The starting design is a nanobody set against an archaeal Roadblock/LAMTOR2 domain-containing protein.

Target: MVEADKIKELASSLIRGARGNIEVVVIASEDGLPLATEILGKPVDTDAMAAVGAAISGATGSLIAMFESETGKEVVQPRMIDTVLPDGRHLIVKPVGNVLICTLTSERPNLGLIFLLLEDLDRTKE

Starting nanobody: EVQLVESGGGVVQPGGSLRLSCVASRITVSFNVMAWYRQTPGNQRDWLATIFTSGSTNYADSVKGRFTVSRDNAKNTVYLQMNSLRPEDTALYYCRDVNRGYWGQGTLVTVSS

Predicted starting complex, target first:
């Protein structure tokens, strides 16, 4: 099993591909434990970032279930959750396979580039 | 890869019972909101039942009182107990990880008189 090496490579690849638009990548387990971290900018609490990512993912599942009970029909799964922080940075959480990709952007990020990089992960199915 | 594998479908007479199983791999059922759906040809999937991470459950009106969703965390398995089955319950039954949007391949239940 080389899954840990693939996760490290993914985090590094996202930092490089984002060309300074992503300052932190935390790849987290489904219960909020950091599996890999890459930091380009200011230090952050990566344990907290992983835990927040898991909480956001869990709340999204409950929200989807609420709409499913109202309509009786399948609700389309959101591809990622994008949170704008007071300083202009974005915290973006994307589930891929059994992990959560949590990215913290620069203050004035190129969101088009970041979304392209993250959406391409759906094709590889980490 | 993440997989959900349903089983336990079959042919049963009206009024009968079946228990469906959904075995998950690479995700943990207790960390995810899990749900059961069913589908008839030419129609969208219908939601039936949800089990939340807390263990709380919710049901569609059409199955409330007849169907029970539960899980066994040690076996990483979600169940759907179906009682008092009716011909209109005939469908392909799916397990879903609601958090991540994964579906199983389905198990066929046929209720025929």
């Amino acid at each position: 099993m080389v899954e840990a090496d693939k996760i490290k490579e993914l985090a590094s690849s996202l930092i490089r591909g984002a060309r300074g638009n992503i300052e932190v990548v935390v790849i987290a387990s489904e219960d909020g434990l950091p599996l890999a971290t890459e930091i380009l900018g200011k230090p952050v609490d990566t344990d907290a970032m992983a835990a927040v990512g898991a909480a956001i993912s869990g709340a999204t599942g409950s929200l989807i279930a609420m709409f499913e009970s109202e309509t009786g029909k399948e609700v389309v799964q959101p591809r990622m959750i994008d949170t704008v922080l007071p300083d202009g940075r974005h915290l973006i959480v994307k589930p891929v396979g059994n992990v959560l990709i949590c990215t913290l952007t620069s203050e004035r990020p190129n969101l088009g580039l970041i979304f392209l990089l993250l959406e391409d992960l759906d094709r590889t199915k980490e | 890869e993440v997989q959900l594998v349903e089983s336990g479908g079959g042919v049963v007479q009206p009024g009968g019972s079946l228990r469906l199983s959904c075995v998950a791999s690479r995700i943990t059922v207790s960390f995810n909101v899990m749900a059961w759906y069913r589908q008839t040809p030419g129609n969208q999937r219908d939601w039936l039942a949800t089990i939340f991470t807390s263990g709380s459950t919710n049901y569609a009106d059409s199955v409330k009182g007849r169907f029970t969703v539960s899980r066994d965390n040690a076996k990483n398995t979600v169940y759907l107990q179906m009682n008092s089955l009716r011909p209109e319950d005939t469908a392909l039954y799916y397990c879903r990880d609601v958090n991540r949007g994964y579906w199983g391949q389905g198990t066929l239940v046929t209720v025929s008189s």

Numbering runs sequentially along each chain rather than by an antibody scheme. All structures and outcomes come from comparing predicted complexes, not from measurement.

The nanobody's CDR1 lies against the target's Glu30–Asp31 loop. CDR3 reaches the target helix at Gly61, Ile64 and Glu68, and the stretch from Pro95 to Val99. Framework residues Tyr37, Gln44–Trp47 and Trp103 meet the helix end and the following loop, around target Lys73 and Glu74. Each trial changes the best nanobody so far, called the parent.

## Trial 1

The change is Arg96→Leu in CDR3. The arginine forms a salt bridge with target Glu68 and a hydrogen bond to the backbone of target Val75. Computed binding goes down sharply, and no reliable pose emerges. Leucine can make neither bond, which probably explains the loss.

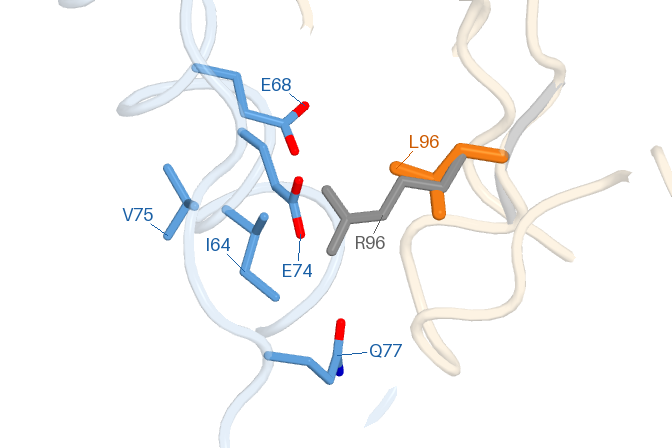
Arg96→Leu overlaid on the parent's pose near target Glu68 and Val75, with the old side chain gray, the new orange and the target blue. The close-ups each come from a single predicted structure, whose polar contacts are dashed; some don't hold up in repeat predictions, and the text doesn't count them.

## Trial 2

Thr28→Asn alters a CDR1 residue that hydrogen-bonds to target Glu30 through both backbone and side chain. Predicted binding is about the same, so the parent stays. Asparagine keeps only the backbone bond, suggesting that the side-chain bond is dispensable.

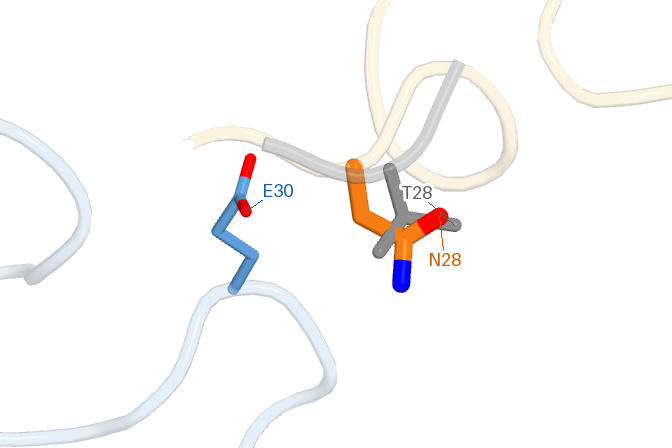
Thr28→Asn beside target Glu30.

## Trial 3

This trial combines Thr28→Tyr, Val33→Pro and Thr53→Val. Thr28 bonds to target Glu30, Val33 rests on target Gly61, and Thr53 in CDR2 has no lasting contact. The variant is more likely to bind, by the model, and becomes the parent.

Tyr28 keeps the backbone bond, Pro33 covers target Gly61 and Ala65, and Val53 stays clear. Binder Ile27 now touches target Glu30 and Asn98. Broader packing may help, but no single change can be credited.

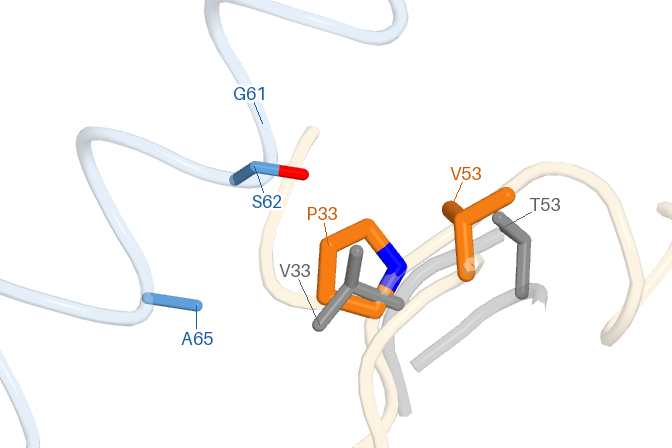
Val33→Pro and Thr53→Val with target Gly61, Ser62 and Ala65.

## Trial 4

Gly101→Ala adds a methyl group in CDR3, where the glycine only grazes target Arg79. This is predicted to diminish binding greatly, leaving no dependable pose. So faint a contact does not explain it, though this parent's loop may need glycine's flexibility.

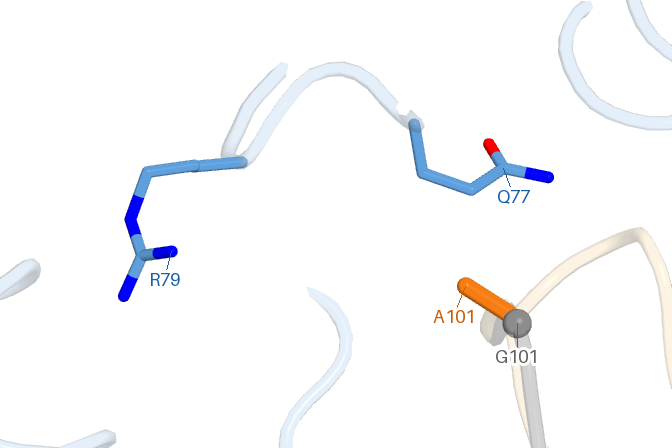
Gly101→Ala near target Gln77 and Arg79.

## Trial 5

The changes are Arg26→Phe, Ile27→Thr, Asn32→Arg and Arg100→Pro. Arg26 pairs with target Glu3, Ile27 touches target Glu30 and Asn98, and Asn32 bonds to that same glutamate. Arg100 forms a salt bridge with it too, lies against target Pro95 and bonds to the backbone of target Gly97.

Computed binding drops steeply, and the model cannot settle on a pose. Removing both salt-bridging arginines is one plausible cause among several.

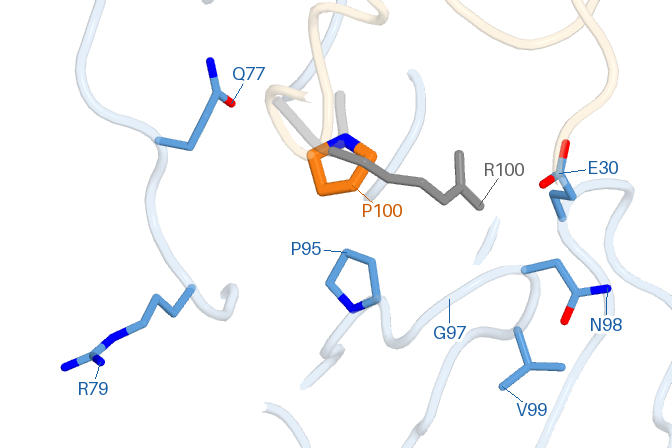
Arg100→Pro near target Glu30, Pro95 and Gly97.

## Trial 6

Val29→Phe, Phe31→Lys and Val98→Thr come together. Val29 makes no regular contact, Phe31 lies on target Glu30 and Asp31, and Val98 meets target Ile64, Ala65 and Arg79. By the model, this variant is less likely to bind.

The pose shifts. Neither Phe29 nor Lys31 engages the target, despite the acidic loop nearby. Thr98 bonds to the backbone of target Gly61 but leaves Ile64. Lost hydrophobic packing may outweigh the new polar contact.

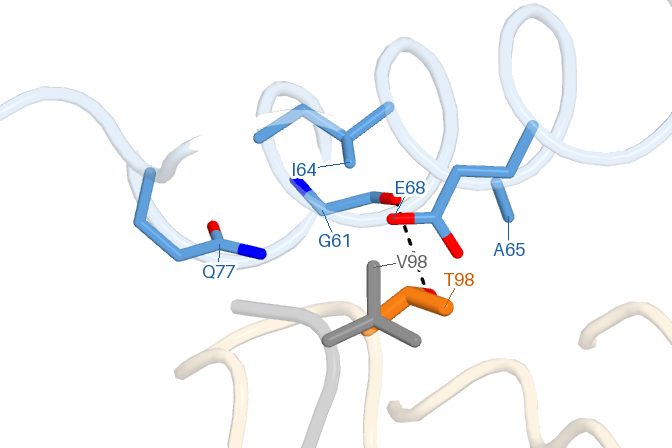
Val98→Thr with target Gly61, Ile64 and Ala65.

## Trial 7

Tyr102→Asp replaces a CDR3 residue that hydrogen-bonds to the backbone of target Gly97. Computed binding goes down. Aspartate finds no stable partner, and binder Ile27 leaves target Asn98. A negative charge may be poorly suited to this edge of the interface.

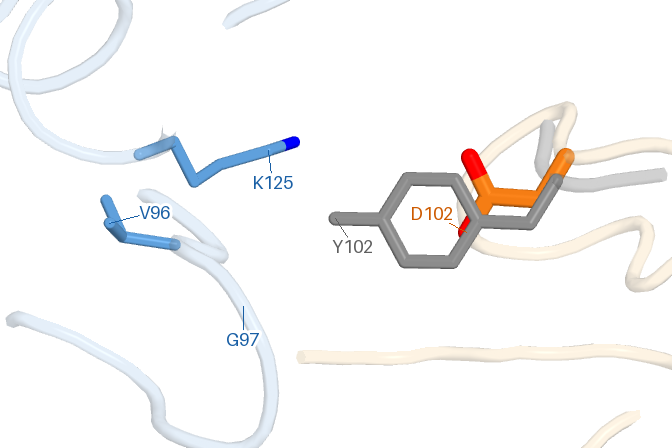
Tyr102→Asp near target Val96, Gly97 and Lys125.

## Trial 8

Here the changes are Tyr28→Thr, Phe31→Lys, Pro33→Val and Val98→Ala. Tyr28 and Phe31 contact the target's Glu30 loop, while Pro33 and Val98 cover its helix around Ala65. The set is predicted to diminish binding severely, with no trustworthy pose. Thr28 and Val33 were tolerated in the starting design, so suspicion falls on lost packing at 31 and 98.

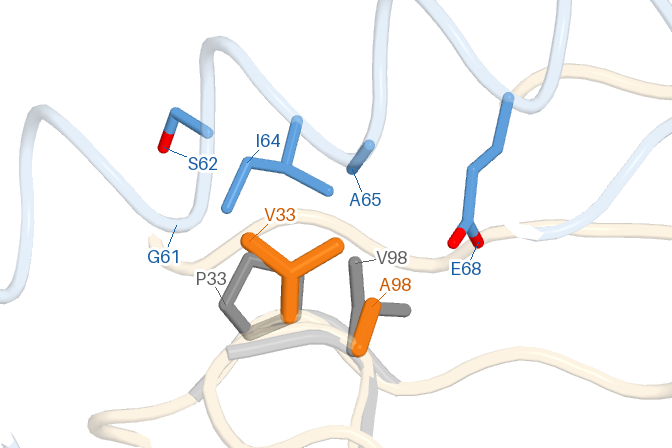
Val98→Ala and Pro33→Val overlaid on the parent's pose by target Gly61, Ile64 and Ala65.

## Trial 9

Tyr28→Leu joins Arg100→Val and Tyr102→His. Tyr28's backbone bonds to target Glu30, Arg100 spans target Glu30, Pro95 and Gly97, and Tyr102 also bonds to that glycine. The variant is far less likely to bind, by the model, and its placement is uncertain. Valine lacks arginine's reach and charge, a possible cause that is not isolated here.

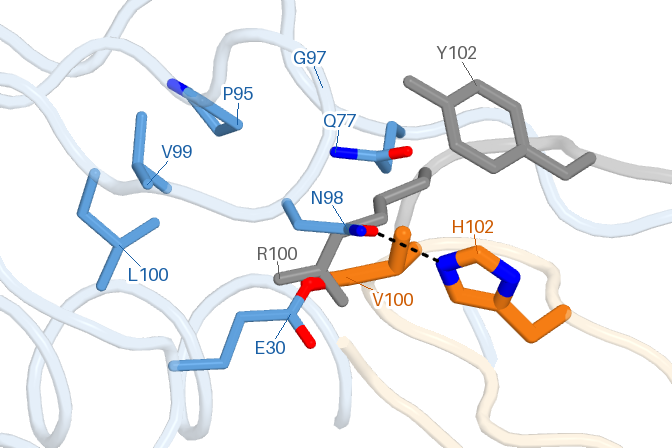
Arg100→Val and Tyr102→His near target Glu30, Pro95 and Gly97.

## Trial 10

This trial makes Arg26→Ser, Asn32→Tyr, Pro33→Tyr and Arg96→Asn. The old residues touch target Glu3, Glu30, Gly61/Ala65 and Glu68/Val75, respectively. Computed binding falls a long way, with no convincing pose. Losing Arg96 could suffice, as in trial 1, and the tyrosines may also crowd the interface.

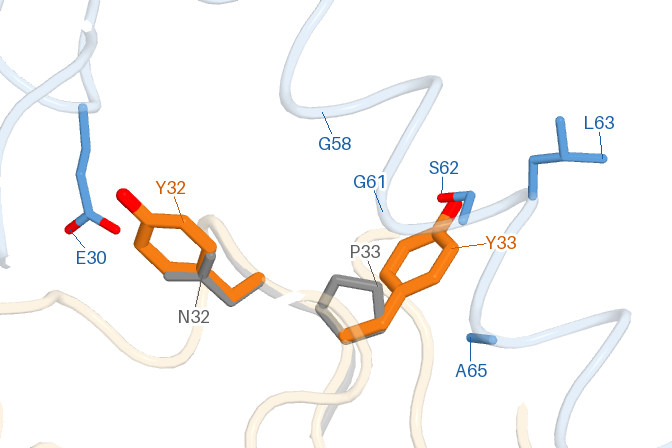
Pro33→Tyr and Asn32→Tyr overlaid on the parent's pose near target Glu30, Gly61 and Ala65.

## Trial 11

The changes are Ile27→Ser, Phe31→Arg and Arg100→Trp. All the old side chains touch target Glu30, with Arg100 supplying a salt bridge. Together they are predicted to diminish binding.

In a shifted pose, Ser27 loses contact, Arg31 bonds to the backbone of target Asp31, and Trp100 spreads over target Glu30, Pro95 and Asn98–Leu100. That packing apparently cannot offset the polar bonds and CDR1 contacts given up.

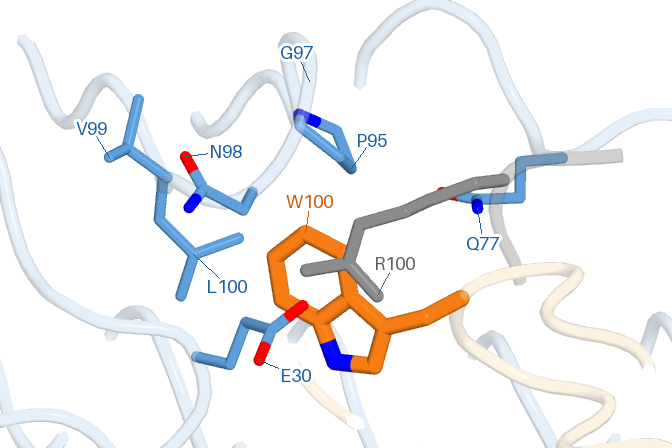
Arg100→Trp with target Glu30, Pro95, Asn98 and Leu100.

## Trial 12

Pro33→Ile is tried alone, where proline sits on target Gly61 and Ala65. Computed binding goes down heavily, and no pose is well supported. Isoleucine is also nonpolar, so the contacts offer little explanation. This parent's CDR1 may rely on proline's rigidity.

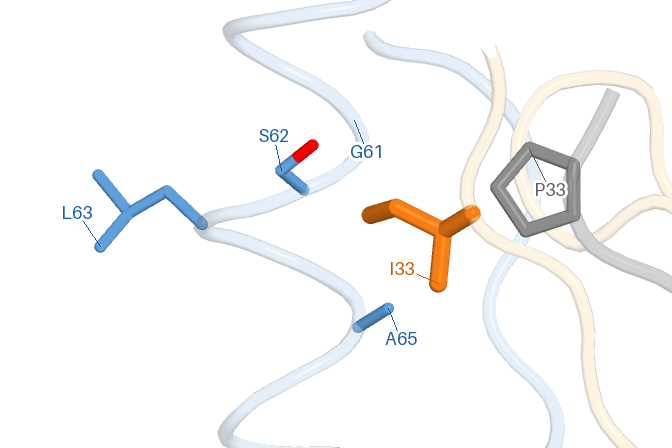
Pro33→Ile near target Gly61, Ser62 and Ala65.

## Trial 13

Arg26→Lys accompanies Arg100→Gly and Gly101→Asp. Arg26 pairs with target Glu3, Arg100 spans target Glu30, Pro95 and Gly97, and Gly101 brushes target Arg79. The model rates this variant much less likely to bind and cannot place it reliably. Lysine preserves the charge at 26, so the CDR3 changes seem the likelier cause.

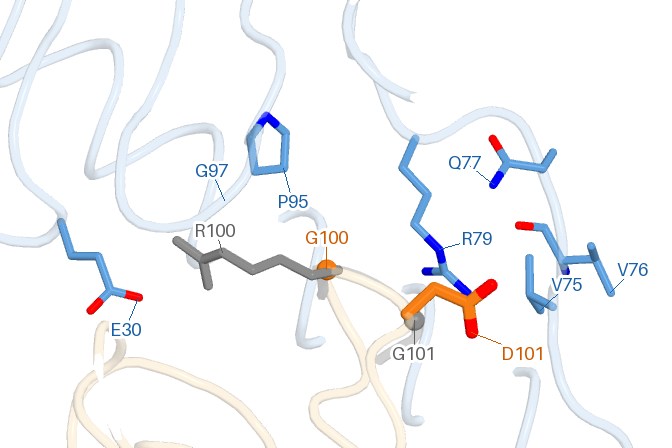
Arg100→Gly and Gly101→Asp overlaid on the parent's pose near target Glu30, Arg79 and Pro95.

## Trial 14

This trial combines Tyr28→Thr, Pro33→Ile, Val53→Thr and Gly101→Ala. Tyr28 bonds to target Glu30, Pro33 covers target Gly61 and Ala65, Val53 has no lasting contact, and Gly101 skims target Arg79. Computed binding goes up, making this the parent.

Thr28 restores the side-chain bond to target Glu30, Ile33 meets target Gly61 and Ser62, Thr53 stays clear, and Ala101 lightly touches target Gln77. Binder Arg45 gains a backbone bond with target Glu74, and binder Arg96 is no longer close to the like charge of target Arg79. Ile33 and Ala101 each lowered predicted binding alone, so their effects seem to depend on each other or on the restored threonines.

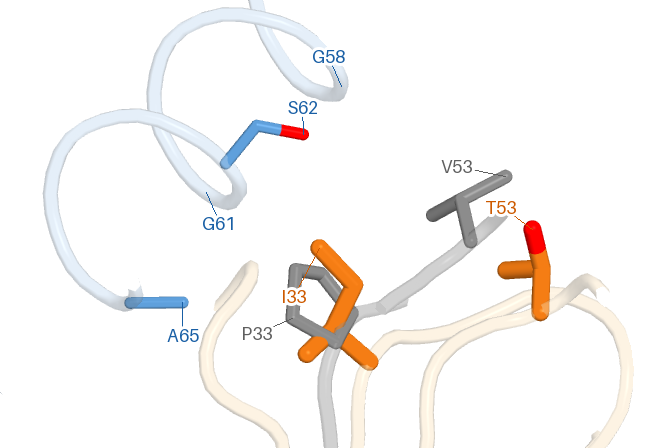
Pro33→Ile and Val53→Thr with target Gly61, Ser62 and Ala65.

## Trial 15

Tyr102→Leu replaces a ring that rests on target Gly97 and bonds to its backbone. The change is predicted to boost binding and is carried forward.

Leucine makes no consistent target contact, but binder Arg100 now packs against target Pro95, and binder Asn99 bonds to target Ser57 through its own backbone. The benefit may be indirect, through CDR3's shape. Aspartate also gave up the Gly97 bond, on an earlier parent, so side-chain character may matter more than that bond.

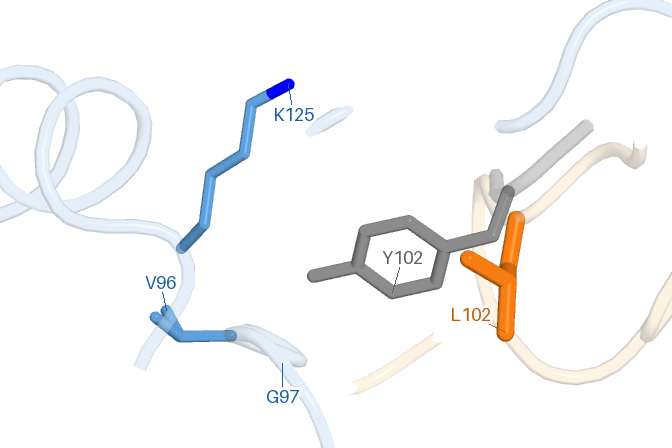
Tyr102→Leu near target Val96, Gly97 and Lys125.

## Trial 16

The changes are Arg26→Leu, Phe52→Ile and Arg100→Leu. Arg26 engages target Glu3 and Asn98, Phe52 in CDR2 lies on target Ala65, and Arg100 meets target Pro95 and Gly97. Computed binding goes down markedly, without a credible pose. Leucines cannot replace the arginines' side-chain bonds, though losing the aromatic ring may also contribute.

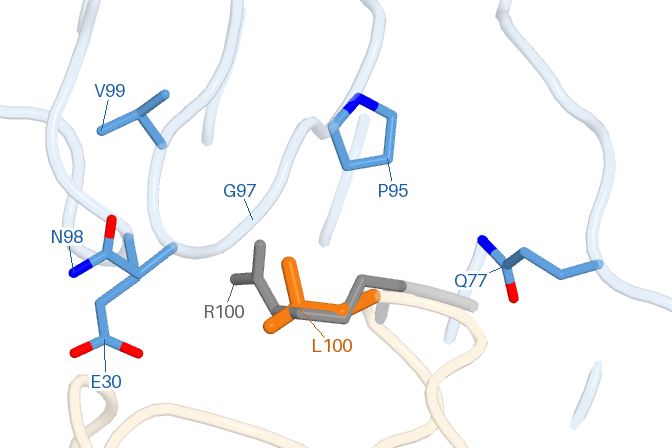
Arg100→Leu overlaid on the parent's pose near target Pro95, Gly97 and Asn98.

## The resulting design

The best design comes from trial 15 and differs from the start by Val33→Ile, Gly101→Ala and Tyr102→Leu. It is far more likely to bind, by the model, although the predicted interface carries only moderate confidence.

Final nanobody: EVQLVESGGGVVQPGGSLRLSCVASRITVSFNIMAWYRQTPGNQRDWLATIFTSGSTNYADSVKGRFTVSRDNAKNTVYLQMNSLRPEDTALYYCRDVNRALWGQGTLVTVSS

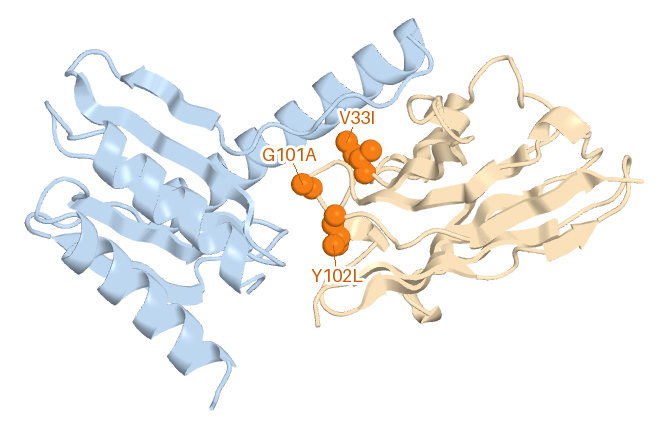
The final complex, with the target pale blue, the binder pale orange and side chains that differ from the start as orange spheres.

## What this target wants

The predictions most clearly favor arginine at binder position 96, bonding to target Glu68 and the Val75 backbone. They also favor Arg26 by target Glu3, Arg100 by target Pro95 and Gly97, and Phe31 on the acidic loop, though these were only replaced alongside other changes. Binder Thr28 and Asn32 hydrogen-bond to target Glu30, with some latitude at 28.

Nonpolar side chains at binder positions 33, 52 and 98 suit the target helix from Gly61 to Ala65. Framework Tyr37, Gln44–Trp47 and Trp103 hold the region from target Glu68 to Glu74, but were never varied.

The predictions favor leucine at binder position 102 and weigh against aspartate there, a positive charge at 31, or removing the interface arginines. Ile33 and Ala101 are favored only together, with Thr28 and Thr53 in place, so a change that scores poorly alone may still be worth trying in combination.